The target was Universal stress protein.

Target sequence: MSQKYENIMVAVDGSHEAELAFEKGVNVSLRNGSKLTIVHVIDTRALQSVSTFDAEVYEELQEEAKELLKGYKERAEKVGVQNIATVVEMGNPKVLLANDIPSKEGVDLIMVGATGLNAFERLMVGSSSEYILRHAKVDLLVVRDKDKTM

Starting binder: DDYDFYPYIELLIFKDKKTAKEYAESKKKYVKKMRKKFKEEGDDRNMYSALFPNKNIVIEFEIYGLTKKNVEDVIKAAQDDDAEYEILD

Predicted complex (target, then binder):
């Protein structure tokens, strides 16, 4: 029986639902022998409006993101995930998470927490041809906690 | 009319099994209504729900060209254990 998902992407941002999505992605990777790509996007849209464009600020943000992903990678390694990539990008999370990163990395399943779902909504309102192409290429799994007392 | 449609798989975590079951049953009626609407409009979208009777979770599917076989394949690929499930159709 062929494997359904070979390269799984999990977007992390420190939120509770992103943590649940990460845990799910690790378990799916273990079960299926999938590559796990852990992604963090530094949303620079707010920074551009108030920033003085200091290069040291951007370098610090990237270093913090790399440290964050190192922690996630170590967690996945400890439970036995063998093929892990980490990706840090700066820019518009909606474009990067929905299209650019999945295409570049060859992802066939995107996993996000429900708080990250808004990143995809504008793309669905866009071109019909882009919508169809994304349907043909990548599944999206959204993890939602219906009970916040967890 | 469906430009804001976003095809996805949603894993819903509830406070208890009873709440998950009640949600799944209410969703069953909605899913049947939407399948009829999609068919009448020539839209090849389909929707399914899977209830895990021994867990407090539901998985929902809204994807173009989706069949019951596809739903079972995705659940098996996406499961992190061998929990029993029921596809509500």
């Amino acid at each position: 029986m062929s494997q359904k998902y070979e390269n799984i992407m999990v977007a992390v941002d420190g939120s509770h639902e992103a943590e649940l999505a990460f845990e799910k992605g690790v378990n799916v990777s273990l079960r299926n022998g999938s590559k796990l790509t852990i992604v963090h996007v530094i949303d620079t849209r707010a920074l551009q409006s108030v920033s003085t464009f200091d290069a040291e600020v951007y370098e610090e943000l990237q270093e913090e993101a790399k440290e964050l992903l190192k922690g996630y990678k170590e967690r996945a390694e400890k439970v036995g995930v063998q093929n892990i990539a980490t990706v840090v990008e700066m820019g518009n999370p909606k474009v990067l998470l929905a299209n650019d990163i999945p295409s570049k990395e060859g992802v066939d399943l995107i996993m996000v927490g429900a708080t990250g779902l808004n990143a995809f909504e504008r793309l669905m309102v866009g071109s019909s041809s882009e919508y169809i192409l994304r349907h043909a290429k990548v599944d999206l799994l959204v993890v939602r906690d219906k009970d916040k007392t967890m | 009319d469906d430009y804001d449609f976003y095809p996805y798989i949603e894993l819903l975590i509830f406070k208890d099994k009873k709440t998950a079951k009640e949600y799944a049953e209410s969703k069953k009626k909605y899913v049947k209504k939407m399948r009829k609407k999609f068919k009448e409009e020539g839209d090849d979208r389909n929707m399914y729900s899977a209830l895990f009777p021994n867990k407090n979770i539901v998985i929902e599917f809204e994807i173009y060209g989706l069949t019951k076989k596809n739903v079972e394949d995705v659940i098996k690929a996406a499961q992190d254990d061998d929990a029993e499930y029921e596809i509500l159709d």

Every structure and outcome described here came from computational prediction, and none was measured.

## Trial 1: F14A

We begin in a binder loop, with F14A, which reduced predicted binding. F14 had rested against target K146. The alanine variant could not be placed on the target with confidence, so there were no new contacts to compare. An aromatic ring can cover the long carbon stem of a lysine, and a methyl group was probably too small to do that job. The starting design remained the parent sequence.

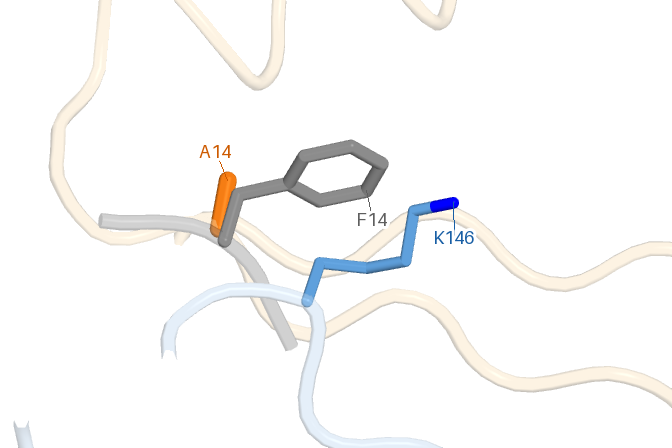
F14A beside target K146, with the variant laid onto the earlier pose; in the close-ups the old side chain is gray, the new one orange and target residues blue. These views use one predicted model apiece and draw its polar contacts as dashes; the text follows the consensus of the predictions, so the two can differ.

## Trial 2: D80N

D80N, in another binder loop, gave a predicted loss. The aspartate had formed a salt bridge with target K24 and leaned against target N27. Asparagine has nearly the same shape but no charge, which suggested that the negative charge mattered here. With no reliable pose for the variant, that stayed an inference. D80 was kept.

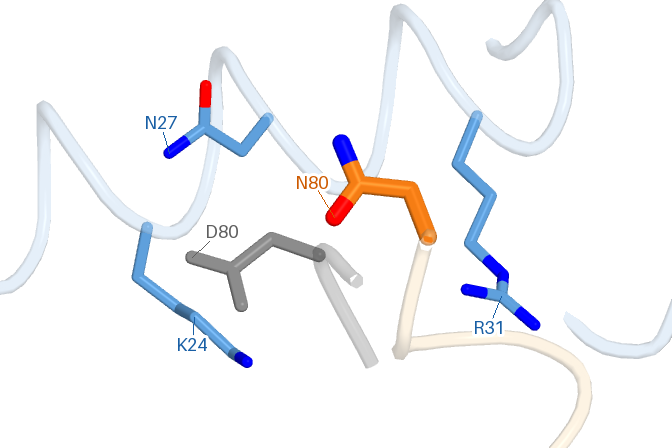
D80N laid onto the earlier pose, with target K24, N27 and R31.

## Trial 3: P7N

With P7N, in the binder's first strand, predicted binding was greatly improved. The proline had touched target H135. In a shifted pose, the asparagine lay against target D139 and hydrogen-bonded to it, while its backbone paired with that of target L140. Elsewhere, binder V74 met target K4, and binder Q79 lost a backbone hydrogen bond to target R31.

Why might this have helped? This binder strand ran along a target strand, and proline, lacking an amide hydrogen and restricted in shape, is poorly suited to such pairing. Asparagine probably let the pairing extend while adding a polar contact of its own. P7N was carried forward into the parent sequence.

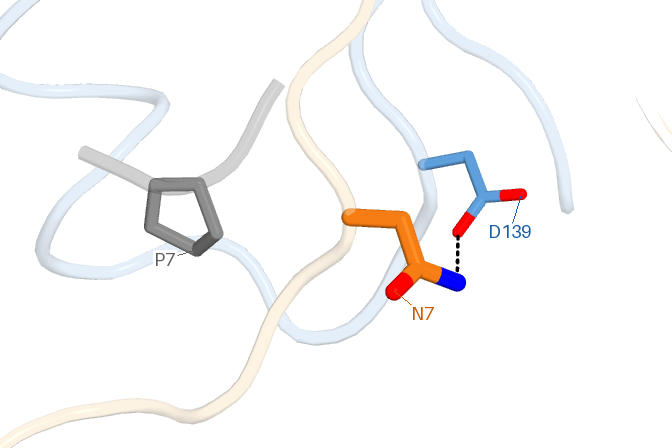
P7N and target D139, with the old binder laid onto the new pose.

## Trial 4: F5Y

F5Y added a hydroxyl to a ring in the binder's opening loop, and predicted binding was unchanged. The phenylalanine had only grazed target A136 and K137, and the tyrosine was just as loosely associated with target L133. Binder Q79 regained its backbone bond to target R31. Neither ring seemed engaged enough for the hydroxyl to matter, and F5 stayed.

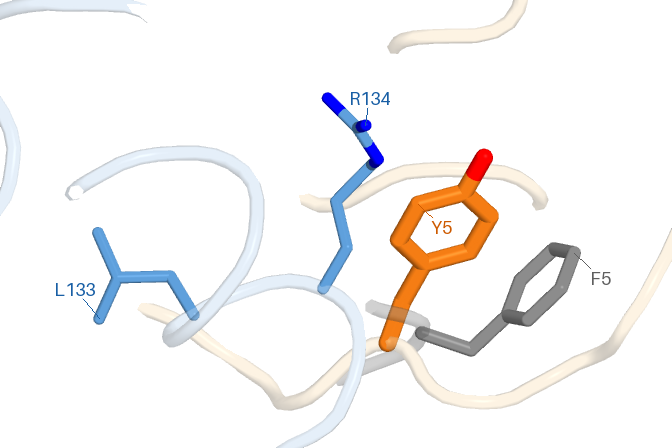
F5Y near target L133 and R134.

## Trial 5: A78L

Next came A78L, in the binder's second helix, and it brought a predicted gain. The alanine had scarcely reached target Y5, K24, V28 and L141. Leucine settled against the ring of target Y5, and its backbone hydrogen-bonded to target K24. Nearby, binder Q79 gained a backbone bond to target R31 as binder D81 lost one.

The likely reading is that a larger nonpolar side chain filled space that alanine had left open over a mostly hydrophobic patch. A78L joined P7N in the parent sequence.

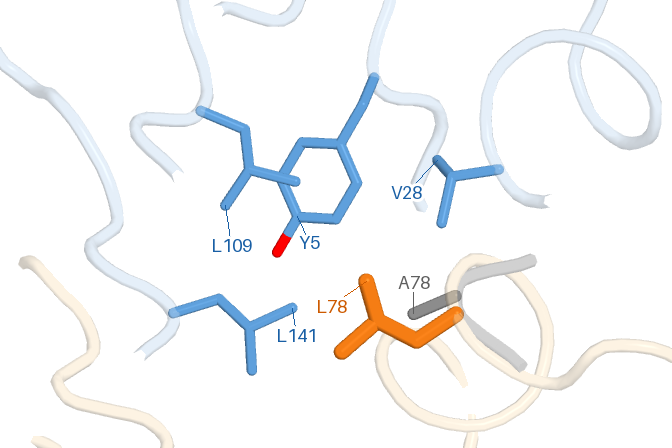
A78L among target Y5, V28, L109 and L141.

## Trial 6: A77L

One position earlier in that helix, A77L made no difference to predicted binding. Alanine already touched target Y5 and made a backbone hydrogen bond to target N32. Leucine kept both and spread across target Q3, K4 and N32, while binder I13 lost contact with target L20. The added neighbours were polar, and perhaps offered a hydrophobic side chain little reward. The mutation was not kept.

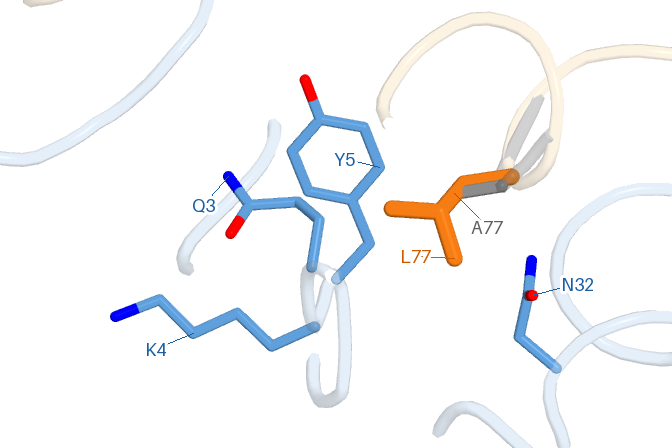
A77L with target Q3, K4, Y5 and N32.

## Trial 7: K76Q

Under K76Q, also in the second helix, predicted binding held steady. Lysine and glutamine each hydrogen-bonded to target R31 through the binder backbone, so the contact apparently did not depend on which of them was present. Removing a positive charge near that arginine brought no evident benefit, and the parent sequence kept K76.

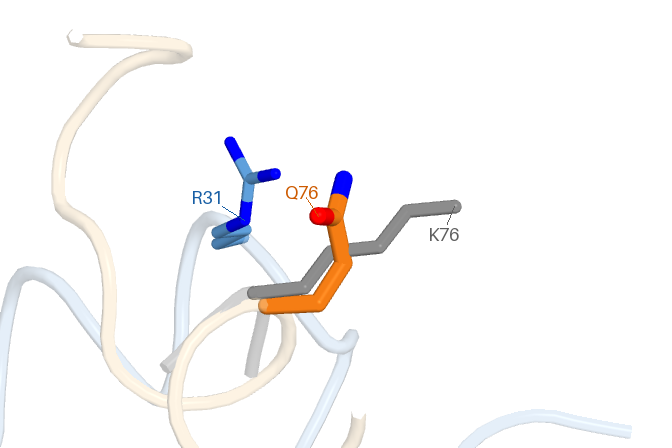
K76Q beside target R31.

## Trial 8: L12D

L12D put an acid in the binder's first strand and left predicted binding about the same. Leucine had lain against target R144 and K146; aspartate touched only K146, and the pose shifted. You might expect a negative charge to suit two basic neighbours, but no salt bridge appeared. General electrostatic attraction may have offset the lost packing. L12 was retained.

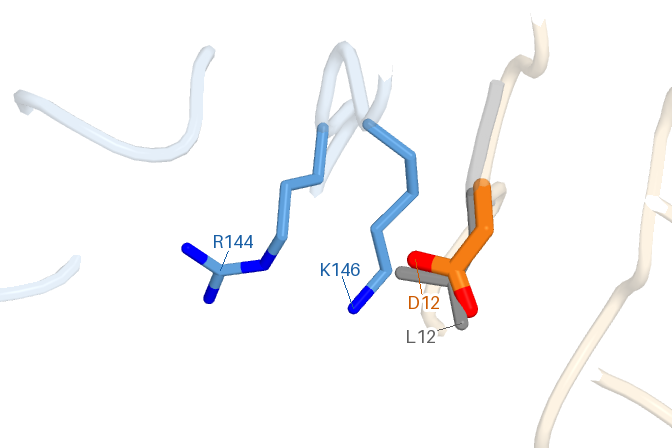
L12D with target R144 and K146.

## Trial 9: I63G

I63G removed a side chain from the binder's third strand, and predicted binding improved. Neither isoleucine nor glycine had a lasting contact with the target, and the one change elsewhere was that binder I13 came away from target L20. The contacts did not explain this result. Since glycine usually destabilizes a strand, I would draw no general rule from it. The parent sequence now carried P7N, A78L and I63G.

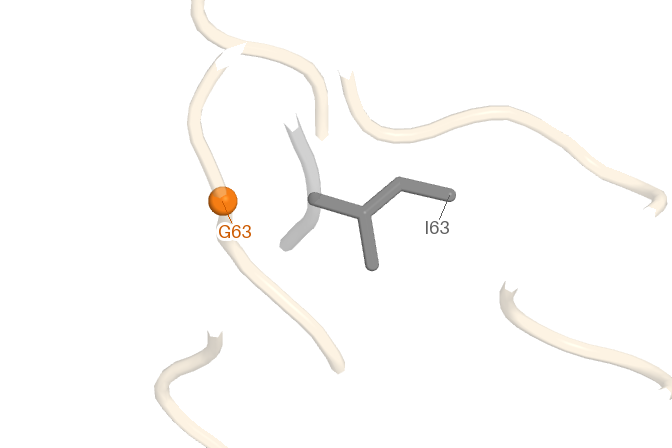
I63G, with no target residue close enough to be drawn.

## Trial 10: Y6D

Back in the binder's opening loop, Y6D produced neither a predicted gain nor a loss. Tyrosine had contacted target L133 and K137 and paired its backbone with target V138. Aspartate preserved the K137 contact and the pairing, but gave up L133 and brought its charge close to the like charge of target D139. That this was tolerated suggested the backbone bond mattered more than the ring. Y6 stayed in place.

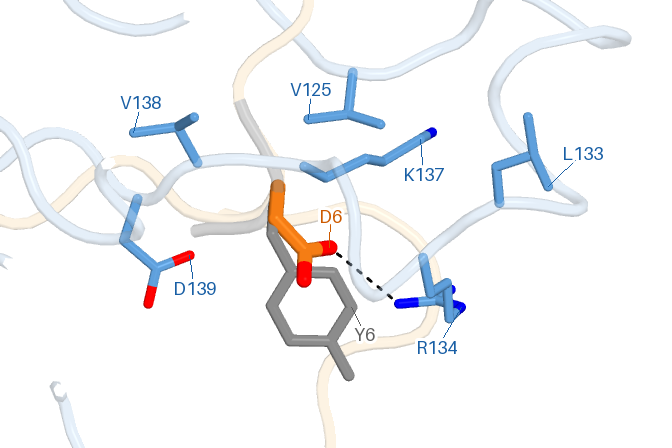
Y6D with target residues including L133, K137, V138 and D139.

## Trial 11: K76Q

K76Q was tried on the parent sequence that now included I63G, and predicted binding was again unchanged. The backbone hydrogen bond to target R31 was present before and after. Both backgrounds thus pointed to a side chain that contributed little to the interface, and the lysine remained.

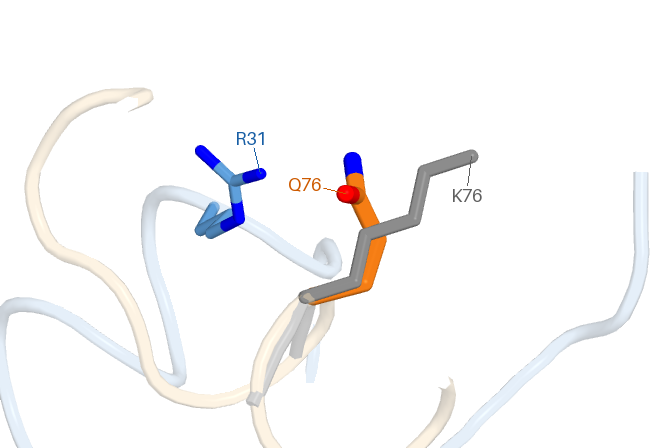
K76Q and the neighbouring target R31.

## Trial 12: L78V

Shortening a side chain in the second helix with L78V had no appreciable effect on predicted binding. Leucine touched target Y5 and L141 at this stage, whereas valine touched target Y5 and V28. The backbone bond to target K24 survived, and binder Q79 added a hydrogen bond to that lysine. Taken with A78L, this suggested that either branched hydrophobic residue could fill the patch better than alanine. The parent sequence kept leucine.

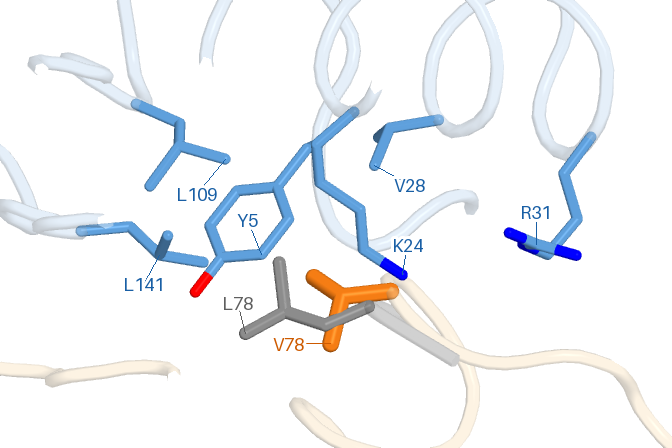
L78V among target residues including Y5, K24, V28 and L141.

## Trial 13: A77Q

A77Q placed a polar side chain in the same helix, and predicted binding stayed level. Glutamine retained alanine's contacts with target K4 and Y5 and its backbone bond to target N32. It also pressed against N32 and hydrogen-bonded to the backbone of target Q3 and Y5. Such bonds may only have replaced those otherwise made with water. As with leucine here, a wider footprint earned nothing, and A77 was kept.

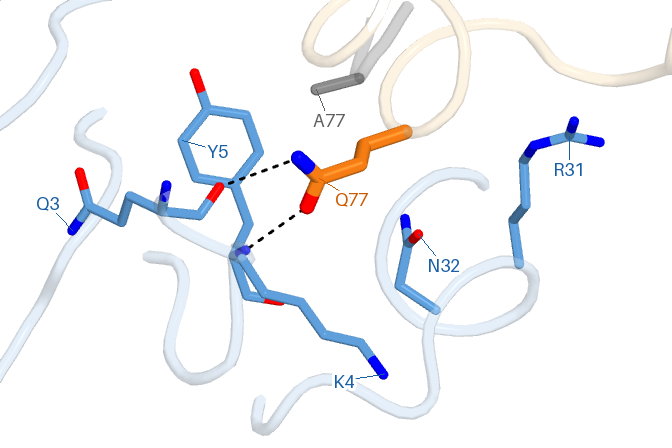
A77Q with target Q3, K4, Y5, R31 and N32.

## Trial 14: R45D

R45D reversed a charge in the binder's second strand, with predicted binding essentially unaltered. Arginine had merely brushed target M124, and aspartate made no consistent contact, although binder Y6 picked up one with target V138. The position probably lay too far toward the rim for its charge to count. The mutation was set aside.

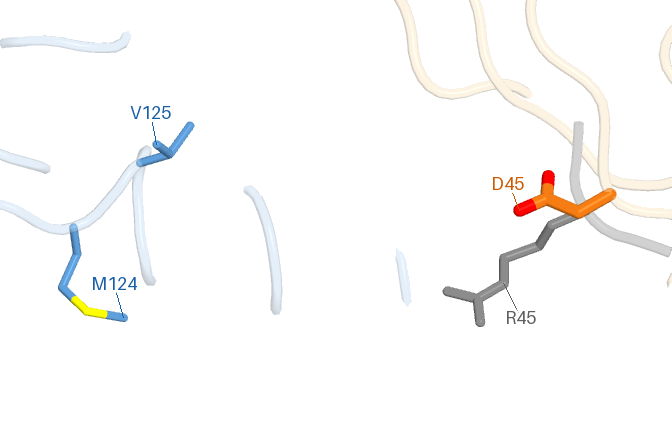
R45D near target M124 and V125.

## Trial 15: F5Y

The loop mutation F5Y was applied to the current parent sequence, and predicted binding did not move. This time phenylalanine had been nestled against target F120 and L140, while tyrosine only skimmed target D139. Giving up hydrophobic contacts would ordinarily carry a cost, so the contacts did not readily account for the outcome. The loop may have had several comparable placements. F5 was retained.

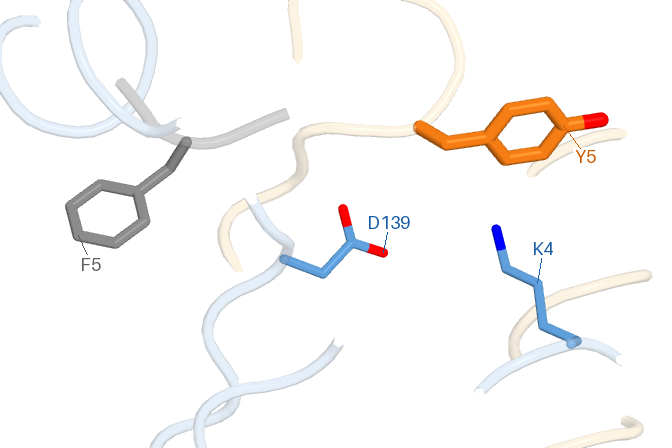
F5Y with target K4 and D139, the old binder laid onto the new pose.

## Trial 16: Y64V

For Y64V, in the binder's third strand, the result was no change in predicted binding. Tyrosine had reached target L133, and the shorter valine had no stable partner on the target. Y6D had also given up a contact with L133 without penalty, so neither contact with that leucine seemed essential by itself. The parent sequence kept Y64.

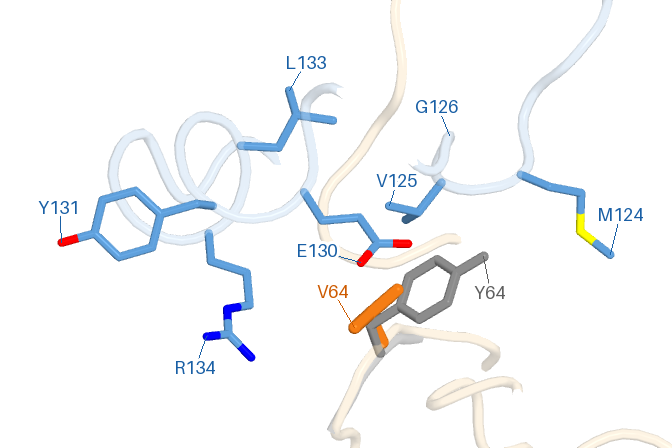
Y64V facing target residues including M124, Y131 and L133.

## Trial 17: G42Y

G42Y introduced a large ring into a binder loop and left predicted binding unchanged. Neither residue held a contact with the target, so the added bulk presumably had nothing there to engage or obstruct. It was not carried forward.

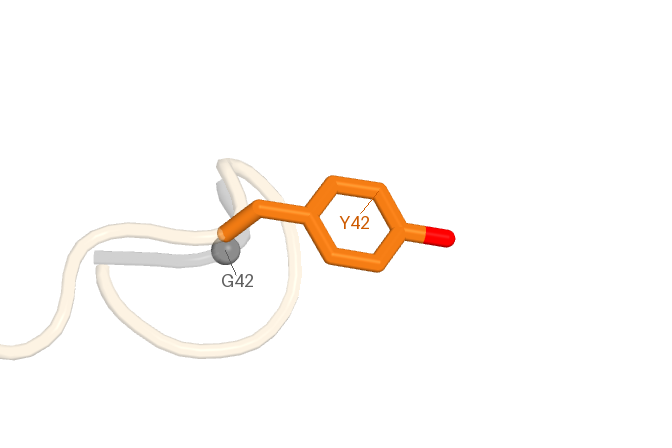
G42Y, with no target residue near enough to be shown.

## What the predictions favored

The best design of the series combined P7N, I63G and A78L. It showed a large predicted gain over the start, and its interface was modelled with confidence.

Final binder: DDYDFYNYIELLIFKDKKTAKEYAESKKKYVKKMRKKFKEEGDDRNMYSALFPNKNIVIEFEGYGLTKKNVEDVIKALQDDDAEYEILD

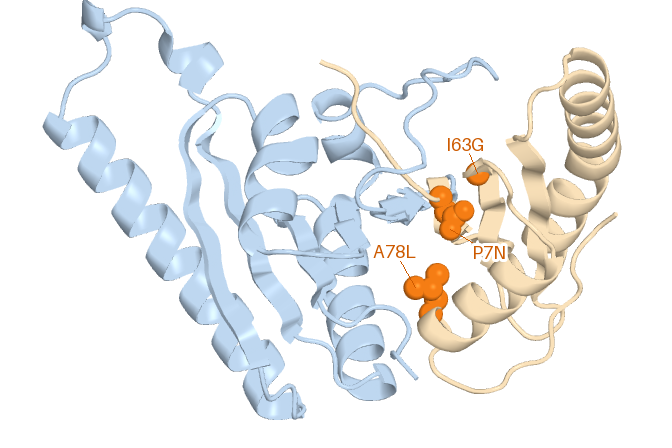
The whole final complex, with the target pale blue, the binder pale orange and the side chains that differ from the start as orange spheres.

So what did this target want from a binder? First, the predictions favored an extended backbone, from binder Y6 to I13, paired with the target from V138 to K146. At binder position 7 they strongly preferred asparagine, bonded to target D139, over proline. Along the strand, binder Y8, I9 and L11 supplied nonpolar surface against target L140 to V143, and binder E10 formed a salt bridge with target R144, though none of these four was varied. Just beyond it, binder F14 was favored over alanine against target K146.

Second, they favored a hold from the second helix and the loop after it. Binder position 78 did best with leucine or valine against the patch around target Y5. Position 80 called for a negative charge beside target K24, and the untested binder D82 made a similar salt bridge with target R31.

The things to avoid, by these predictions, were proline at binder position 7, alanine at 14 or 78, and a neutral amide in place of D80. Larger side chains at position 77 and the substitutions tried around the rim were tolerated, but brought no predicted gain.